Researcher: The target is a DUF6894 domain-containing protein from Microvirga, possibly just one domain of it. The site is a helical face with neighbouring strands and loops, mixing hydrophobic and acidic side chains.

The target sequence: MRYYFHLTNGHDAIRDEEGTEVSDTQAALTSAMEAIEELRASDPSYSEDWQGWRLEIVDSAGRLIQALPLVDSASH

The starting nanobody: DVQLQESGGGLVQAGGSLRLSCAASGSSISTLLAGWWRQAPGKEREFVARIFLGSFIKLADSVKGRFTISIDSAENTLALQMNRLKPEDTAVYYCFAVIDGRYWGQGTQVTVSS

Backbone model:
Amino acid sequence: MRYYFHLTNGHDAIRDEEGTEVSDTQAALTSAMEAIEELRASDPSYSEDWQGWRLEIVDSAGRLIQALPLVDSASH
Amino acid sequence: DVQLQESGGGLVQAGGSLRLSCAASGSSISTLLAGWWRQAPGKEREFVARIFLGSFIKLADSVKGRFTISIDSAENTLALQMNRLKPEDTAVYYCFAVIDGRYWGQGTQVTVSS
Repeated sequence: MRYYFHLTNGHDAIRDEEGTEVSDTQAALTSAMEAIEELRASDPSYSEDWQGWRLEIVDSAGRLIQALPLVDSASH
Repeated sequence: DVQLQESGGGLVQAGGSLRLSCAASGSSISTLLAGWWRQAPGKEREFVARIFLGSFIKLADSVKGRFTISIDSAENTLALQMNRLKPEDTAVYYCFAVIDGRYWGQGTQVTVSS
């Protein structure tokens, strides 16, 4: 199944035009989480760079499956 | 299915330049995350550079101003342009990508002689 991984902070957006074939929704979620882990490992200023950004997993029908914040924020 | 193959490594004098290429097959290289790590003998793997979602570039501080990372969508390749090379840049350079999992190339040796 094909899933799309869009990135947004509420003002700017980077849209994944190509998508990725994965076996199911869980595989798409796992791949997104792995990308976030590698991004964090590769960026010493990760929290500053990605504050307010989220990765949105969308299926081929355009439905939002999951939104993953890149930085966990305090509720205030 | 997905394979990454590096090329362009070799021996170069200090102050020289080298361009690494990573060809992807079975998927696009410009998806979630793509980049370069390196490992010198007896040292831990070290981050060099990456592109997130084809747009967000990060370089390690040790290579800023000297290295440039880019994607060639038409060739489906990830490139690392390395300028003003130093002996401490000597390492095996690995292409990596996160697509439907983590993928690593075989590595290409870069040797910088003083």

Modeller: All structures and binding outcomes here are computed predictions, with no experimental measurement behind them. Numbering runs sequentially along each chain and follows no antibody scheme.

Researcher: What does I99A, in the binder's CDR3, do?

Modeller: It scores above the starting nanobody and becomes the working design. Either residue hydrogen bonds to target S31 through its backbone, so the bulky side chain seems dispensable. Binder D100 gains hydrogen bonds to target S23, although some contacts outside CDR3 are lost.

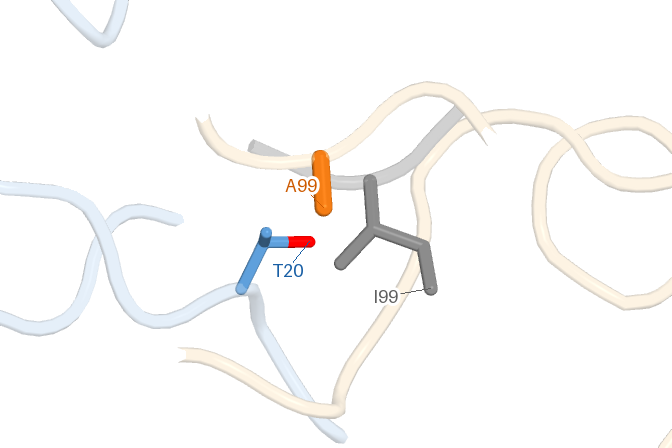
I99A near target T20, with the old side chain gray, the new one orange and target residues blue. Each close-up shows one of several predicted models, with close polar atoms joined by dashes; the text follows the consensus of the predictions, so the two can differ.

Researcher: And S55R, in CDR2?

Modeller: That variant scores level with the working design, so serine stays. Serine has no steady contact, while arginine reaches target I14, apparently to little benefit.

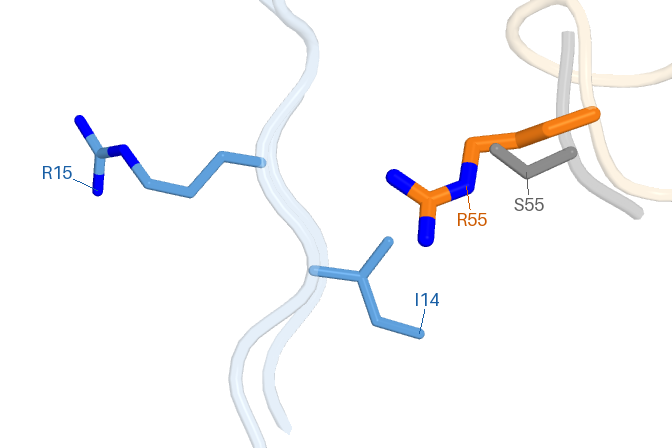
S55R with target I14 and R15.

Researcher: What about reversing a CDR2 charge with K58E?

Modeller: It scores below the working design, and lysine is kept. K58 forms a salt bridge with target D43, whereas glutamate only grazes target S42. An acid probably sits poorly beside this acidic patch.

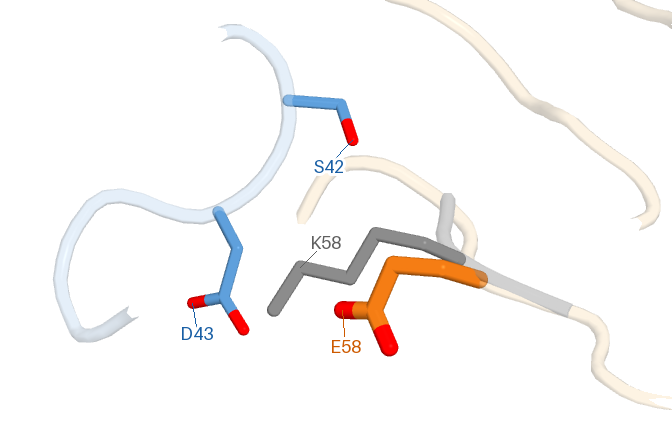
K58E with target S42 and D43.

Researcher: How does S28T+S30V fare in CDR1?

Modeller: The pair scores below the working design and is dropped. The serines make little contact, and both replacements rest against target E18. Meanwhile, binder D100 loses its hydrogen bonds to target S23 and binder V98 leaves target S31. The CDR1 gain may come at CDR3's expense, though neither substitution can be singled out.

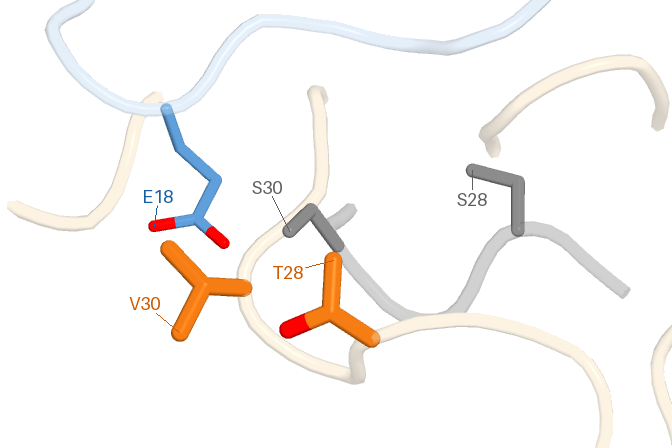
S28T+S30V beside target E18, with the old binder laid onto the new pose.

Researcher: What happens with T31G+V98I, spanning CDR1 and CDR3?

Modeller: This variant scores above the working design, and both substitutions carry forward. Binder position 31 only brushes target T20, before and after. Isoleucine at 98 covers the same target residues as valine, S31, E34 and A35. Its extra carbon might fit the helix more snugly, but the contacts barely change and the credit cannot be divided.

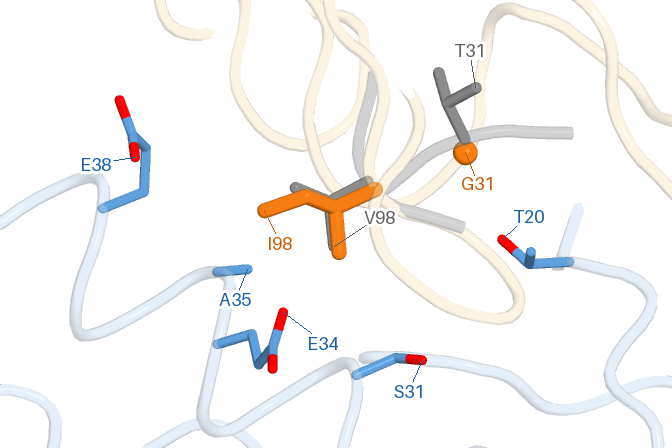
T31G+V98I with target T20, S31, E34, A35 and E38.

Researcher: And L32V+D100E, in the same loops?

Modeller: It scores far below the working design, so neither is adopted. Valine still touches target F5, but trades target S31 and A32 for A35. Glutamate preserves aspartate's hydrogen bonds to target S23, reaches A27 and bonds to S31 through its backbone. However, binder A99 and G101 lose their backbone bonds to target S31. Either substitution could be unsettling CDR3.

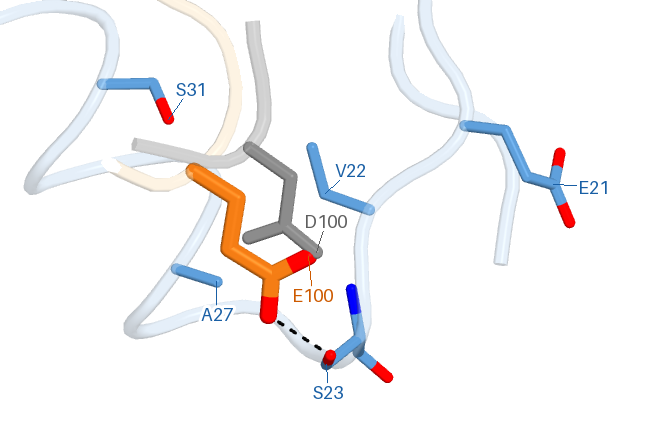
D100E with target V22, S23, A27 and S31.

Researcher: What does R50H do in CDR2?

Modeller: Histidine scores above arginine and joins the working design. It still lies against target L39, but exchanges a salt bridge with target D43 for a hydrogen bond to S42. Binder W37, in the framework, now meets target S42, and binder K58 gains a salt bridge to target D49. A compact ring may let its neighbours settle better.

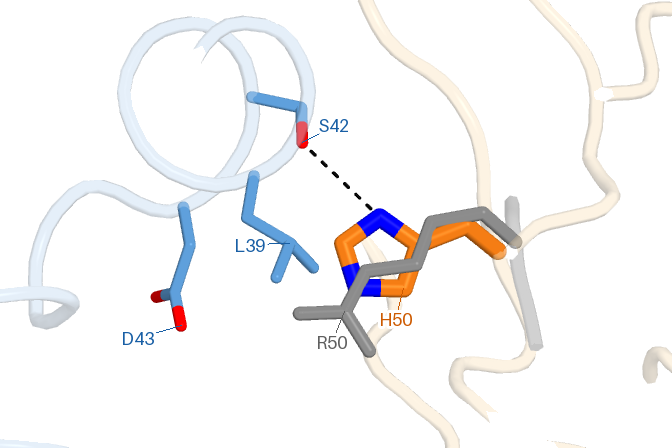
R50H with target L39, S42 and D43.

Researcher: What about L33H+R102D, in CDR1 and CDR3?

Modeller: That scores far below the working design and is discarded. In the working design, binder L33 sits on target A35, E38 and L39, and binder R102 pairs with target E38. The variant cannot be placed reliably, so its contacts are unknown. A polar ring on a hydrophobic patch could be responsible, as could an acid facing an acid.

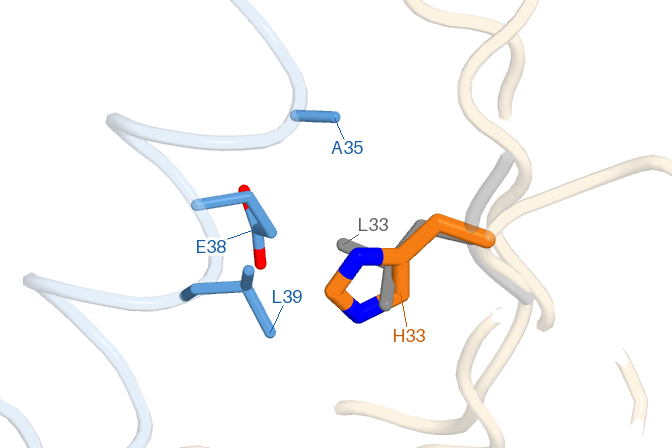
L33H with target A35, E38 and L39, the variant laid onto the earlier design's pose.

Researcher: Suppose H50R+A99I restores those starting residues?

Modeller: The variant scores far below the working design, which keeps histidine and alanine. Arginine regains its salt bridge to target D43 in place of the S42 bond, and position 99 retains its backbone bond to target S31. Binder W37 loses target S42, and binder K58 loses target D49. This agrees with the earlier single substitutions, without showing which reversal costs more.

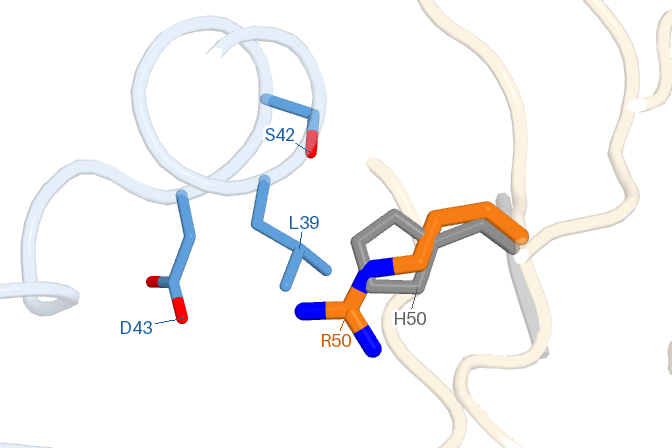
H50R with target L39, S42 and D43.

Researcher: And I98T alone, in CDR3?

Modeller: Threonine scores far below isoleucine, which stays. Isoleucine spans target S31, E34, A35 and E38, while threonine holds only A35. Binder G101 also loses its backbone bond to target S31. I infer that this stretch of helix needs a substantial hydrophobic side chain, which can lie along even the carbon stems of glutamates.

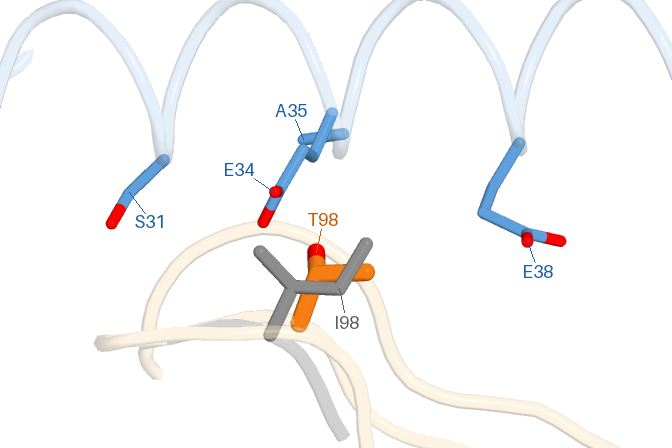
I98T with target S31, E34, A35 and E38.

Researcher: How about L33V+F96Y, in CDR1 and CDR3?

Modeller: The pair scores about even with the working design and is not taken up. Valine keeps target A35 and E38 but falls short of L39, and tyrosine lies against target E38 as phenylalanine does. Binder H50 shifts its hydrogen bond from target S42 to E38. These conservative changes seem tolerated together, though their effects could cancel.

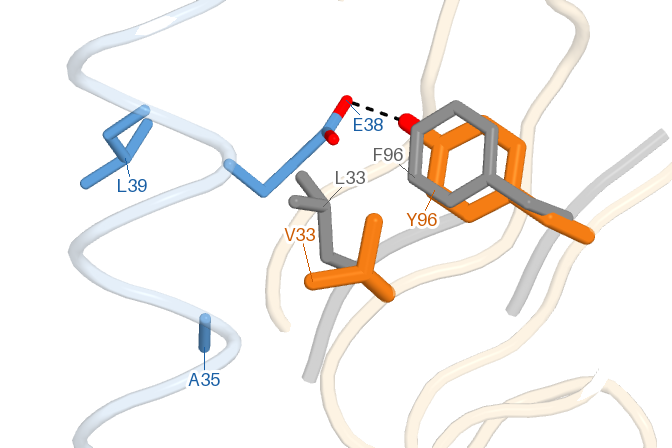
L33V+F96Y with target A35, E38 and L39.

Researcher: What comes of D100L+R102Y, both in CDR3?

Modeller: It scores far below the working design and is set aside. Leucine touches target T20 and V22 but cannot make aspartate's hydrogen bonds to S23. Tyrosine replaces arginine's salt bridge to target E38 with a hydrogen bond and packing. Losing either polar interaction could matter.

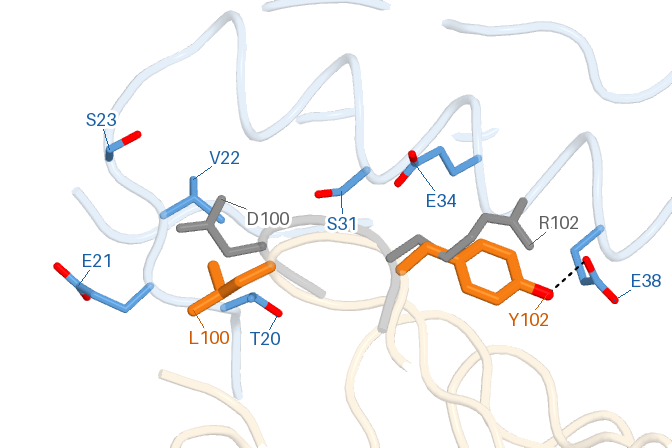
D100L+R102Y with target T20, V22, S23 and E38.

Researcher: And G101S, between those positions?

Modeller: Serine scores below glycine, so glycine remains. Glycine's backbone bonds to target S31, whereas serine only skims S31 and E34. Binder D100 picks up a backbone bond to target S31 but loses its bonds to S23. Glycine may permit a loop shape that a side chain disfavors.

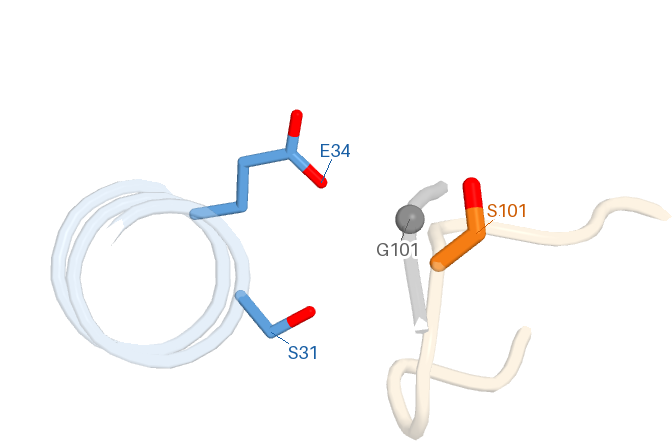
G101S with target S31 and E34.

Researcher: What if K58R keeps the positive charge in CDR2?

Modeller: It scores much the same as the working design, and lysine stays. Arginine keeps the salt bridge to target D43 and bonds to the backbone of S42, while giving up lysine's links to target D49 and S45. Taken with K58E, this suggests that the charge matters more than the exact side chain.

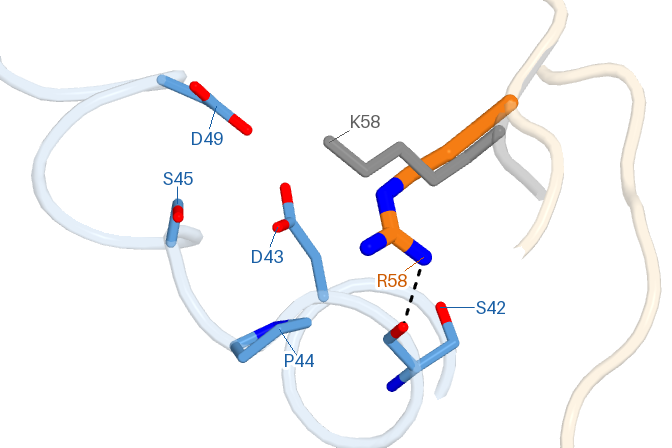
K58R with target S42, D43, S45 and D49.

Researcher: What does F56S do in that loop?

Modeller: It scores below the working design, which retains phenylalanine. The ring nestles against target L7, I14 and W50, while serine hardly reaches W50. A small polar group probably leaves that hydrophobic patch uncovered. Binder D100 also loses its bonds to target S23, so the effect may extend beyond CDR2.

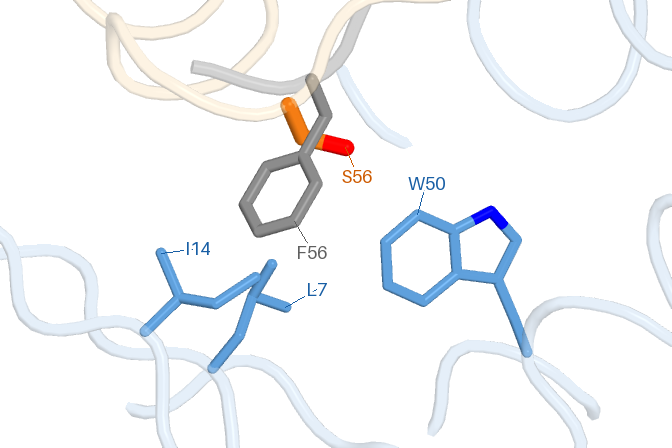
F56S with target L7, I14 and W50.

Researcher: And H50Y, also in CDR2?

Modeller: Tyrosine scores above histidine and enters the working design. It keeps target L39 and gives up the S42 bond, instead lying against target D43 and hydrogen bonding to it. In the framework, binder W37 now bonds to target S42 and binder F47 meets target D43. Across the three residues tried here, a ring with a polar group seems to suit this boundary between hydrophobic and acidic surface better than a flexible positive side chain.

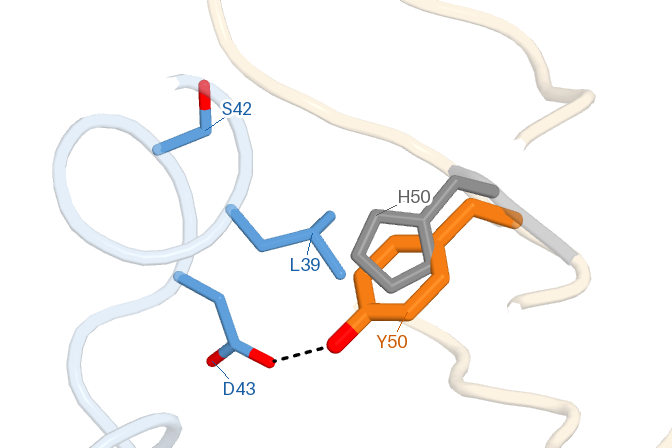
H50Y with target L39, S42 and D43.

Researcher: What about D100S, in CDR3?

Modeller: This variant scores below the working design, so aspartate stays. Aspartate rests on target V22 and hydrogen bonds to the side chain and backbone of S23. Serine makes only glancing contact nearby, probably because it is too short to hold those bonds.

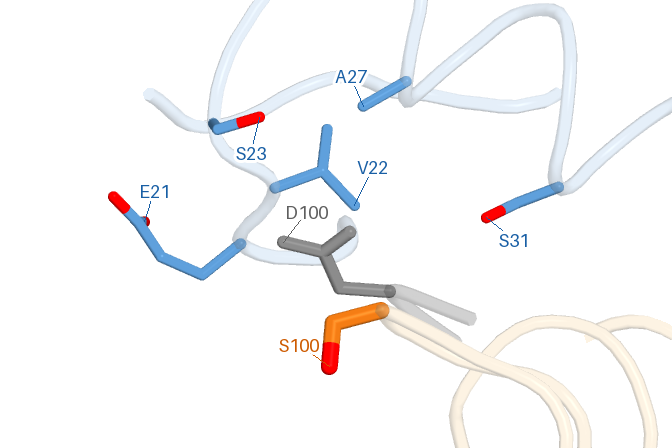
D100S with target E21, V22, S23 and S31.

Researcher: Which design comes out best overall?

Modeller: The one carrying T31G+R50Y+V98I+I99A. It scores far above the starting nanobody, and its interface is predicted with confidence.

The final sequence: DVQLQESGGGLVQAGGSLRLSCAASGSSISGLLAGWWRQAPGKEREFVAYIFLGSFIKLADSVKGRFTISIDSAENTLALQMNRLKPEDTAVYYCFAIADGRYWGQGTQVTVSS

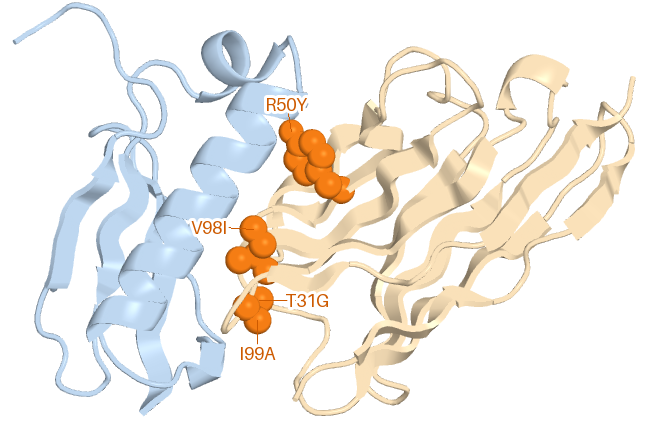
The final complex, with the target pale blue, the binder pale orange and side chains that differ from the start as orange spheres.

Researcher: So what does this target want from a binder?

Modeller: The predictions favor hydrophobic cover along the target helix from S31 to L39, supplied by binder I98, L32, L33 and F96. Binder F52, L53 and F56 extend that cover over target F5, L7 and W50. Near target S42 and D43, they favor tyrosine at binder position 50, supported by framework W37 and F47, and a positive side chain at 58.

In CDR3, they favor a small residue at 99 and glycine at 101, whose backbones bond to target S31, with aspartate at 100 to hold target S23. Binder R102 lies by the helix's glutamates and is reasonable to keep, although it is never varied alone.

The predictions argue against an acid at binder position 58, a small polar residue at 56 or 98, and serine at 100 or 101. They also caution against chasing individual contacts: arginine at 50 can form a salt bridge, yet the modelled interface does better with a ring there.